Tuning a nanobody against a gammaproteobacterial DNA-binding protein

The starting design is a 122-residue nanobody that sits against the helices of a DNA-binding protein from Gammaproteobacteria, using its CDR loops and part of its framework. All structures and binding outcomes here come from modeled complexes, not measurements.

Target: MSIDQISLPKGVGPHAAKLLDAITGASTYEELNRAGGKAEGFVLGLESAKAIKSQIAESLYVAYDDAASNRAGELKG

Starting nanobody: AVQLQASGGGFVQPGGSLRLSCAASGFTDSIRARGWFRQAPGKEREFVSAINLIGGITYYADSVKGRFTISRDNSKNTVYLQMNSLRAEDTATYYCAAKTRALRGLFRYNYWGQGTQVTVSS

Co-folded model of the target and the binder:
Amino acid sequence: MSIDQISLPKGVGPHAAKLLDAITGASTYEELNRAGGKAEGFVLGLESAKAIKSQIAESLYVAYDDAASNRAGELKG
Amino acid sequence: AVQLQASGGGFVQPGGSLRLSCAASGFTDSIRARGWFRQAPGKEREFVSAINLIGGITYYADSVKGRFTISRDNSKNTVYLQMNSLRAEDTATYYCAAKTRALRGLFRYNYWGQGTQVTVSS
């Protein structure tokens, strides 16, 4: 779950990290889904505006999906 | 047409084992992840296990860690769930699911099989 190793445009890194924290800190499946949706929308926005290339977008999706899948396993439902 | 076919359910005594299979066909988009969920009567569907097909990383609900193992056979487009040390509380309908690059949240799977019943009872 290391998004610090992903090359991101100036000023994007802190926001990307904040979205990851929201995923890892979710306490319900509903919170997890909302946090995941926000992170997905962020990456889609960056890619659609051509602020990041598709390879970088995929790396972010993978990092967020990994965090969400781990958190899903930790939640009691 | 996209299909996920789950099989391998059955009746087993506590402490026993079962292996579930989920064959995928008809997908045109790259499958990002394959997962297993379960639902007991009167309860919400819950996450059991998943495998990320980029890198092969596996995930488990805390309640099944150490007892269940997810694996895949890419040549058959099939994932498996080996369930050992089964308990009465594992009784449920088990659904396999797949996620492509979907529009819905990162946790949500957008393709679902019909399910296979697992019953653990004396």
């Amino acid at each position: 779950m290391s998004i610090d190793q992903i090359s991101l445009p100036k000023g994007v890194g802190p926001h990307a990290a904040k979205l990851l924290d929201a995923i890892t800190g979710a306490s319900t499946y509903e919170e997890l889904n909302r946090a995941g949706g926000k992170a997905e929308g962020f990456v889609l926005g960056l890619e659609s505006a051509k602020a990041i290339k598709s390879q970088i977008a995929e790396s972010l999706y993978v990092a967020y999906d990994d965090a969400a899948s781990n958190r899903a396993g930790e939640l009691k439902g | 047409a996209v299909q996920l076919q789950a099989s391998g359910g059955g009746f087993v005594q506590p402490g026993g084992s079962l292996r579930l299979s989920c064959a995928a066909s008809g997908f045109t988009d790259s499958i990002r992840a394959r997962g297993w969920f379960r639902q007991a009567p009167g309860k919400e569907r819950e996450f059991v296990s998943a495998i990320n097909l980029i890198g092969g990383i596996t995930y488990y609900a805390d309640s099944v860690k150490g007892r269940f193992t997810i694996s895949r056979d890419n040549s058959k487009n099939t994932v498996y769930l080996q369930m050992n040390s089964l308990r009465a509380e594992d009784t449920a309908t088990y659904y396999c699911a797949a996620k492509t690059r979907a529009l819905r949240g990162l946790f949500r799977y957008n393709y679902w099989g019909q399910g296979t019943q697992v019953t653990v009872s004396s």

Numbering is sequential along each chain, not by an antibody scheme. In CDR3, Leu106 rests on target Gly36 and Glu40, Phe107 on target Tyr29, Leu32 and Ala72, and Arg108 on target Asn33, while Lys99 forms a salt bridge with target Asp65. CDR1's Arg32 pairs with target Glu58, and CDR2's Tyr59 hydrogen-bonds to target Asp66. Framework residues Phe47 and Asp62 meet the target around Gly73. Each mutant is made from the best design so far, called the parent sequence.

Relative to the parent sequence, Thr100→Asp + Ala102→Phe makes the predicted interaction much weaker. In CDR3, Thr100 has no lasting target contact and Ala102 only grazes target Glu40. The mutant cannot be placed reliably, and those sparse contacts don't explain why.

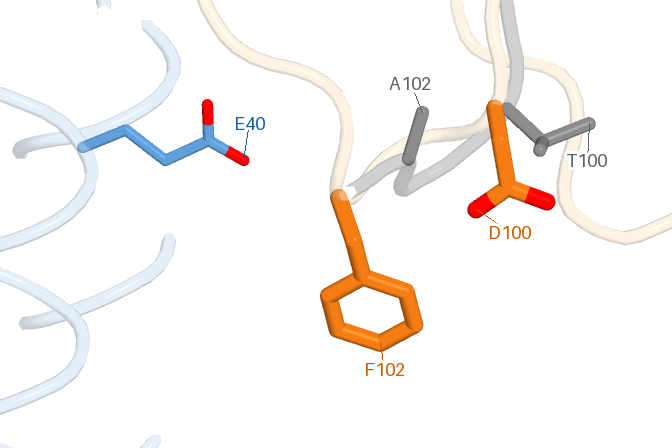
Thr100→Asp + Ala102→Phe on the parent's pose near target Glu40, with old side chains gray, new ones orange and target residues blue. Each close-up shows one of several predicted models, with close polar atoms joined by dashes; the discussion ignores those that don't recur across predictions.

Computationally, the mutant carrying Asn52→Ile + Leu106→His binds far less favorably than the parent sequence. CDR2's Asn52 only brushes target Asp65, whereas Leu106 lies against target Gly36 and Glu40. No dependable binding mode emerges, and either substitution could be responsible.

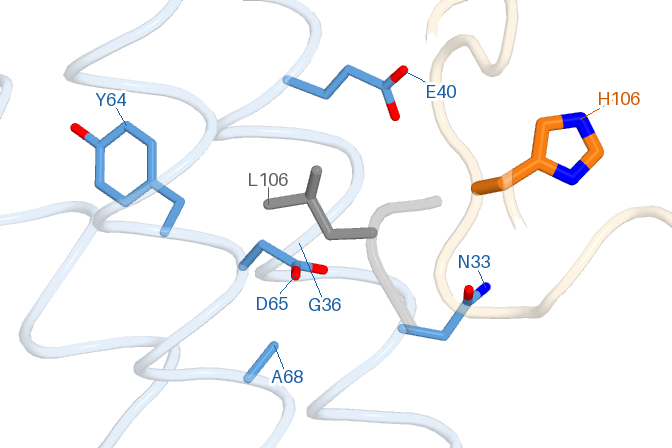
Leu106→His on the parent's pose, near target Gly36, Glu40 and Tyr64.

Once Tyr59→Ala + Arg108→Tyr is made, the nanobody is expected to grip much more loosely. Alanine lacks the hydroxyl that bonds to target Asp66 and the ring that covers target Ser69 and Asn70. That could explain the uncertain placement, though Arg108, which leans on target Asn33, changes too.

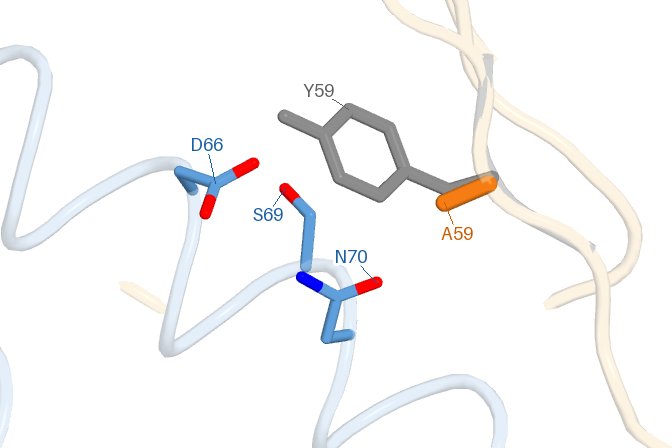
Tyr59→Ala on the parent's pose, beside target Asp66, Ser69 and Asn70.

Predicted binding after Leu103→His + Leu106→Ser is improved. Position 103 in CDR3 skims target Glu40 before and after, while Ser106 trades leucine's packing for a backbone hydrogen bond to that glutamate. Framework Glu44 also reaches target Gly77. The loop may seat better, but neither substitution can take the credit alone. Both are carried forward.

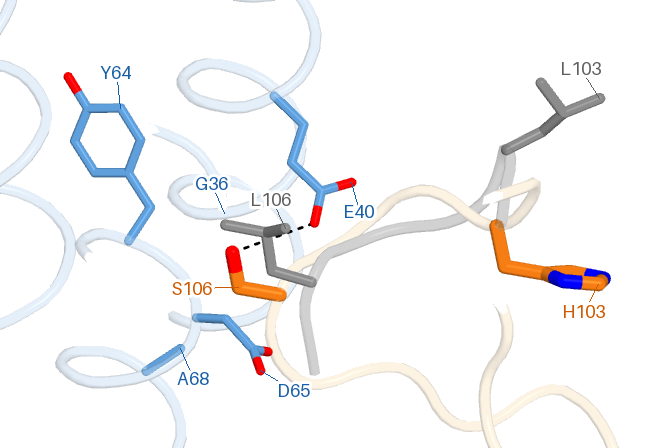
Leu103→His + Leu106→Ser, with target Gly36, Glu40 and Tyr64.

Lys99→Ser sharply weakens predicted affinity. Serine is short and uncharged, so it cannot replace lysine's salt bridge to target Asp65, and the mutant finds no convincing orientation. A positive charge here appears to help anchor CDR3 to an acidic surface.

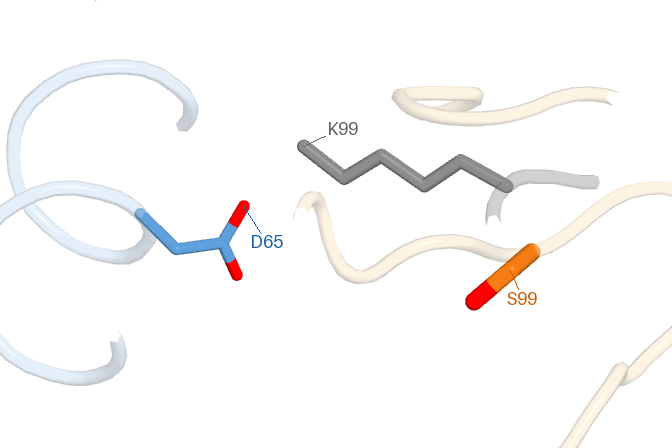
Lys99→Ser beside target Asp65.

Given Gly105→Ile, the nanobody is predicted to bind better. This CDR3 glycine offers only a backbone hydrogen bond to target Glu40. Isoleucine instead nestles among target Gly36, Ala39, Glu40, Tyr61 and Tyr64. Small helix residues beside aromatic rings plausibly leave a hollow that an aliphatic side chain can fill. Ile105 joins the parent sequence.

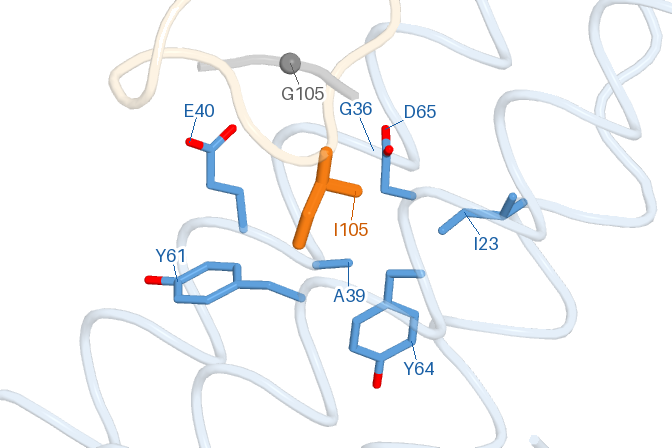
Gly105→Ile on the mutant's pose, among target Gly36, Ala39, Glu40, Tyr61 and Tyr64.

Compared with the parent sequence, Ser106→His + Phe107→Asn makes the modeled interaction far weaker. Ser106 now only lightly touches target Asn33, Gly36 and Glu40, but Phe107 covers target Tyr29, Leu32 and Ala72. Polar asparagine probably suits that greasy patch poorly, although the mutant's placement is unreliable and histidine may contribute.

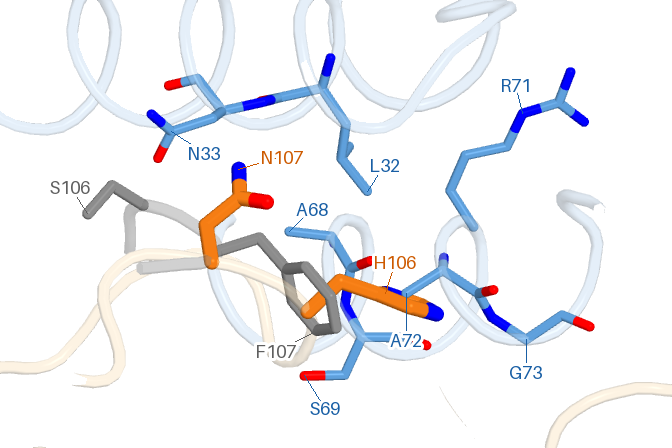
Ser106→His + Phe107→Asn on the parent's pose, near target Leu32, Asn33 and Ala72.

In the computation, the Ala33→Lys mutant binds comparably to the parent sequence. This CDR1 alanine has no regular partner, while lysine forms a salt bridge with target Asp65 and a hydrogen bond to target Ser69. The cost of stripping water from charged groups may offset the new bonds. The parent sequence stays.

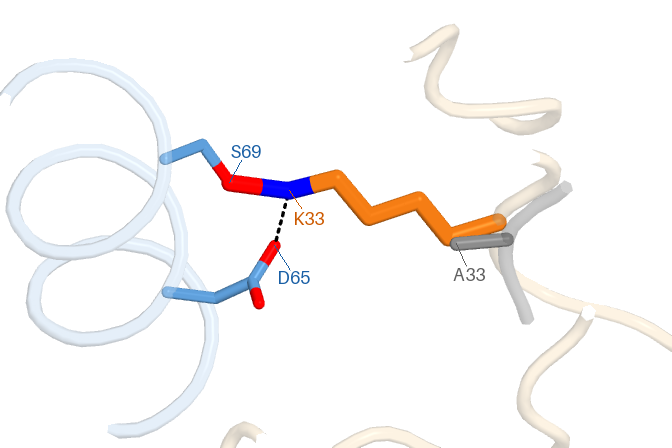
Ala33→Lys with target Asp65 and Ser69.

With Arg32→Tyr + Ala33→Lys + Asn52→Arg, the predicted grip tightens. Position 32 exchanges its salt bridge to target Glu58 for a hydrogen bond to target Asp65. Lys33 again engages target Asp65 and Ser69, and Arg52 turns a marginal contact into a salt bridge with target Asp66. Since Lys33 alone is neutral, the gain seems to need at least one of its companions. All three are kept.

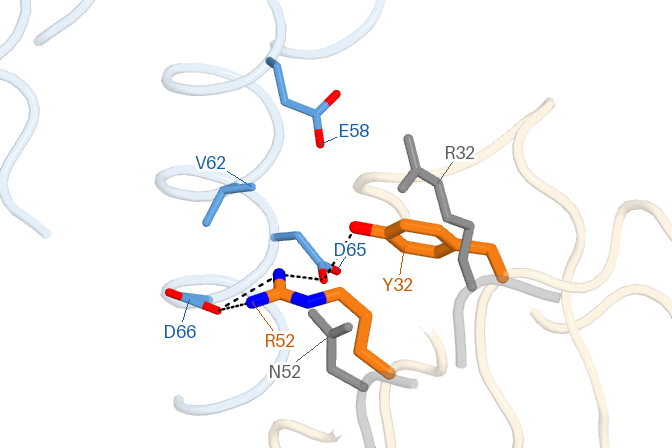
Arg32→Tyr + Asn52→Arg, with target Glu58, Val62, Asp65 and Asp66.

Modeled binding after Tyr59→Leu + Ala102→Lys is greatly reduced. Leucine cannot reproduce tyrosine's hydrogen bond to target Asp66, and lysine adds bulk where alanine just reaches target Glu40. No trustworthy arrangement results. Tyr59 looks important, but both of its replacements come with another substitution.

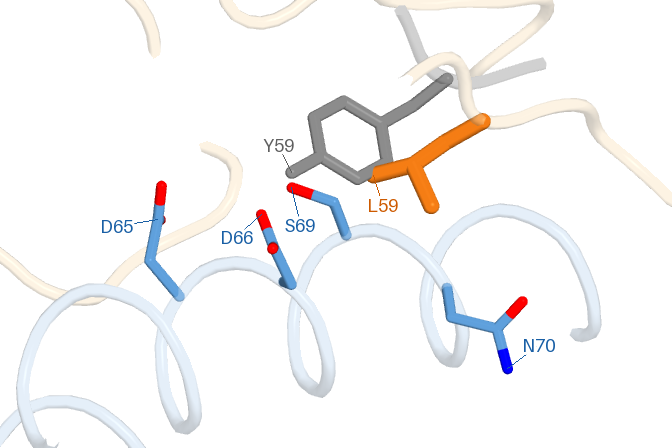
Tyr59→Leu beside target Asp65, Asp66, Ser69 and Asn70.

Ile105→Leu + Phe107→Val leaves predicted affinity about where it is. Leucine keeps isoleucine's contacts and adds target Asp65. Valine holds on to target Tyr29, Leu32 and Asn33 but loses target Ala72. Elsewhere, Ser106 gains a hydrogen bond to target Asn33, and Phe47 loses a backbone bond to target Tyr29. These hydrophobic swaps seem tolerated together, but are not adopted.

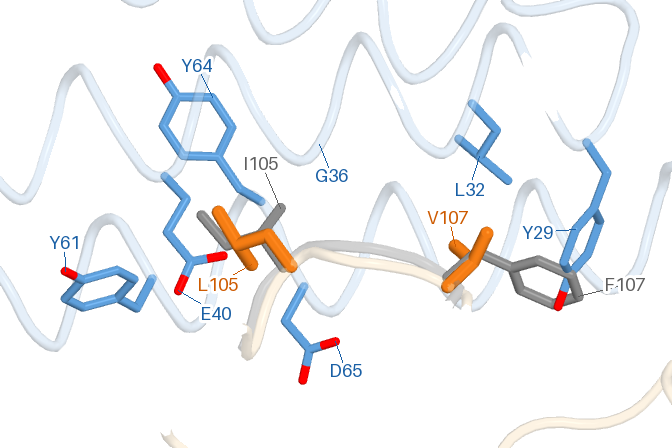
Ile105→Leu + Phe107→Val, with target Tyr29, Leu32, Glu40, Tyr61 and Tyr64.

If the nanobody receives Lys33→Ala + Gly55→Ser, it is expected to bind worse. Alanine gives up lysine's bonds to target Asp65 and Ser69, while position 55 in CDR2 stays off the interface either way. That points to the lysine, which may matter more now that Tyr32 and Arg52 are present.

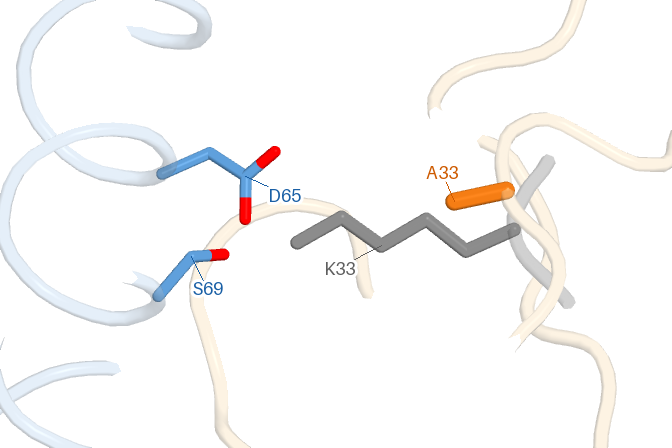
Lys33→Ala beside target Asp65 and Ser69.

Relative to the parent sequence, Gly55→Asp + Asn110→Asp makes the predicted interaction stronger. Neither position, one in CDR2 and one in CDR3, touches the target consistently before or after, so contacts don't explain the gain. An effect on loop shape is possible. Both aspartates go forward.

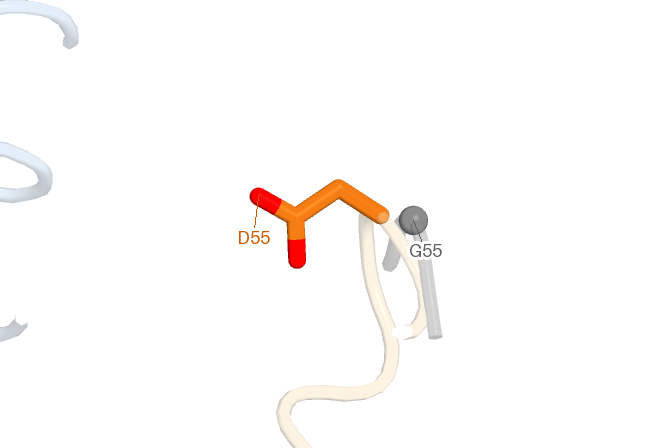
Gly55→Asp, with no target residue close enough to draw.

Computationally, Tyr32→Asn + Arg52→Tyr + Ile105→Tyr compares very unfavorably with the parent sequence. Tyr32 by now only grazes target Val62 and Asp65, but Arg52 pairs with target Asp65 and Asp66, and Ile105 occupies the hollow by target Ala39. The mutant has no clear docking position. Lost charge and an oversized ring are both plausible causes.

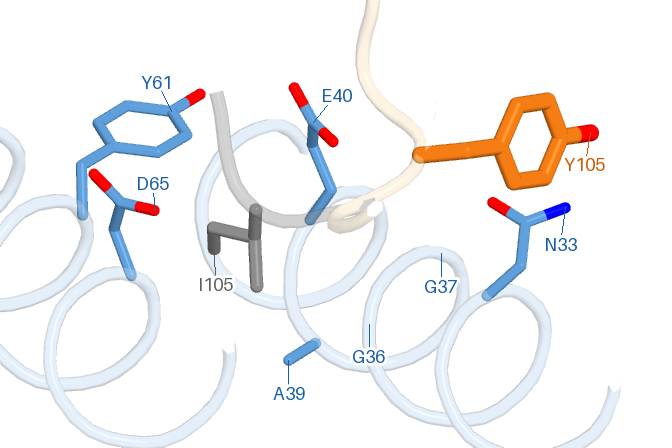
Ile105→Tyr on the parent's pose, near target Gly36, Ala39, Glu40 and Tyr61.

Once Lys33→Val is made, the modeled grip loosens. Valine scarcely reaches target Asp65 and cannot hydrogen-bond to target Ser69 as lysine does. The nanobody's Lys99 picks up a salt bridge to target Asp65, apparently without making up the difference. This single substitution supports a long, positive side chain at 33 in this background.

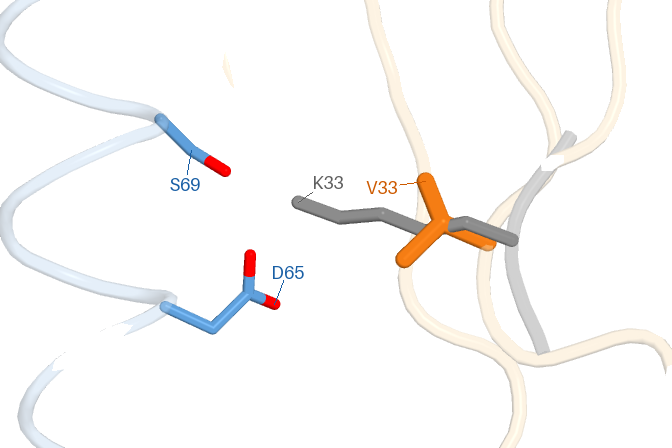
Lys33→Val with target Asp65 and Ser69.

Predicted binding after His103→Ala drops steeply. In the current parent sequence, His103 makes a backbone hydrogen bond to target Glu40, and alanine leaves only a glancing contact. The histidine side chain may help hold the loop in a shape that allows this bond.

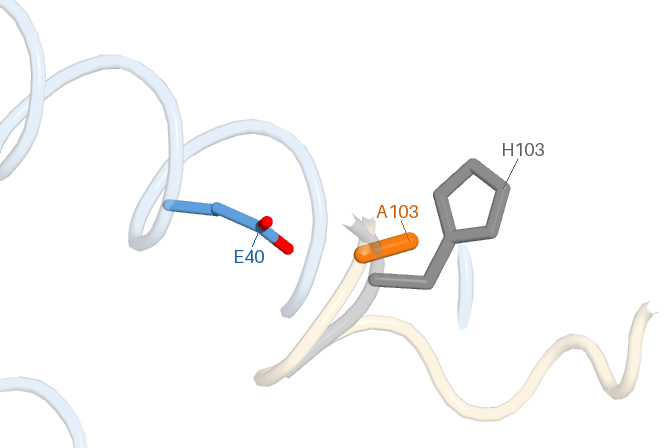
His103→Ala beside target Glu40.

Ala102→Leu + His103→Lys greatly weakens computed affinity. Position 102 loses its faint contact with target Glu40, and positions 103 and 106 both lose their backbone hydrogen bonds to it. Lysine forms no salt bridge in return, suggesting that loop geometry matters more here than opposite charge.

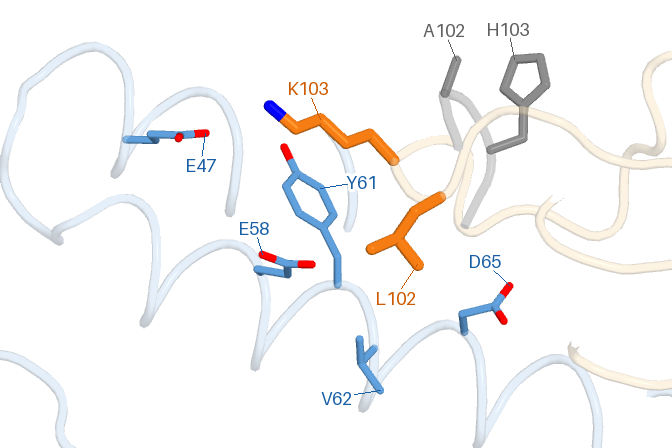
Ala102→Leu + His103→Lys on the mutant's pose, near target Glu47, Glu58 and Tyr61.

Given Ser106→Gln, the nanobody is expected to bind better. Serine hydrogen-bonds only to target Glu40. Glutamine keeps the backbone bond there, drops the side-chain one, hydrogen-bonds to target Asn33, and lies against target Asn33 and Gly37. Its longer reach seems to outweigh the loss of Phe107's backbone bond to target Asn33. Gln106 is retained.

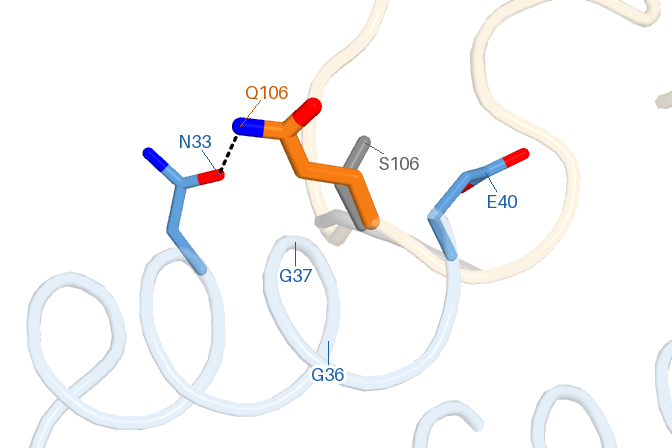
Ser106→Gln with target Asn33, Gly36, Gly37 and Glu40.

Against this parent sequence, Gln106→Leu makes the predicted interaction much weaker. Restoring the original leucine replaces the bonds to target Asn33 and Glu40 with packing against target Leu32. Arg52 and Arg104 lose salt bridges to target Asp65 and Glu58, respectively, and Phe47 leaves target Tyr29. New contacts from the nanobody's Lys99, His103 and Arg108 don't compensate. Glutamine's amide probably helps keep the interface in register, and it stays.

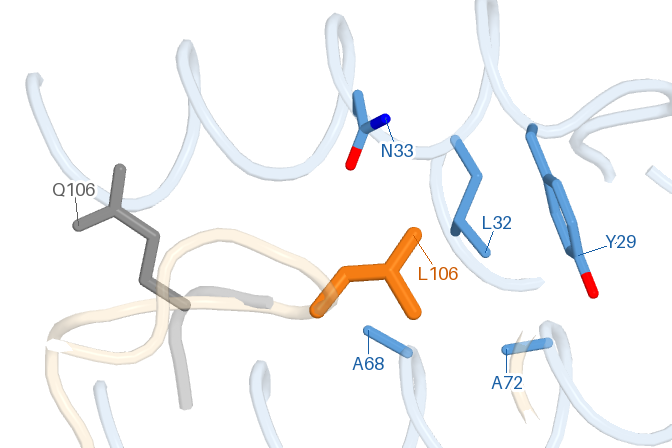
Gln106→Leu on the mutant's pose, near target Tyr29, Leu32 and Asn33.

The best design overall carries Arg32→Tyr + Ala33→Lys + Asn52→Arg + Gly55→Asp + Leu103→His + Gly105→Ile + Leu106→Gln + Asn110→Asp. It is predicted to bind far better than the starting design, with a confidently modeled interface.

Final nanobody: AVQLQASGGGFVQPGGSLRLSCAASGFTDSIYKRGWFRQAPGKEREFVSAIRLIDGITYYADSVKGRFTISRDNSKNTVYLQMNSLRAEDTATYYCAAKTRAHRIQFRYDYWGQGTQVTVSS

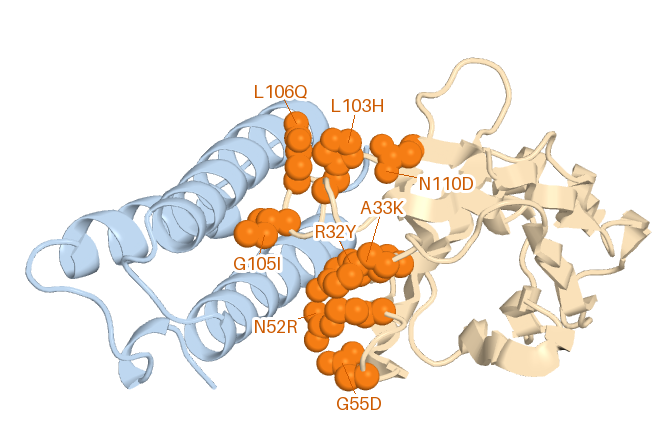
The final complex, with the target pale blue, the nanobody pale orange and side chains that differ from the start as orange spheres.

For this target, the predictions favor long, positive side chains facing its Asp65 and Asp66, supplied by the nanobody's Lys33 and Arg52, with Tyr59 alongside. They also favor keeping Lys99, although its salt bridge is absent from the final model. Arg104 pairs with target Glu58, and framework Glu44, Glu46, Phe47 and Asp62 extend the interface, but none of these is tested. Asp55 and Asp110 help as a pair for unexplained reasons.

In CDR3, the predictions favor histidine at 103, a medium-sized aliphatic residue at 105, glutamine at 106 to reach target Asn33, and a hydrophobic residue at 107 against target Tyr29 and Leu32. They argue against removing the lysines, returning leucine to 106, or disturbing the loop's backbone bonds to target Glu40. On the weaker evidence of combined substitutions, they also disfavor replacing Tyr59, enlarging Ala102, or placing tyrosine at 105, histidine at 106 or asparagine at 107.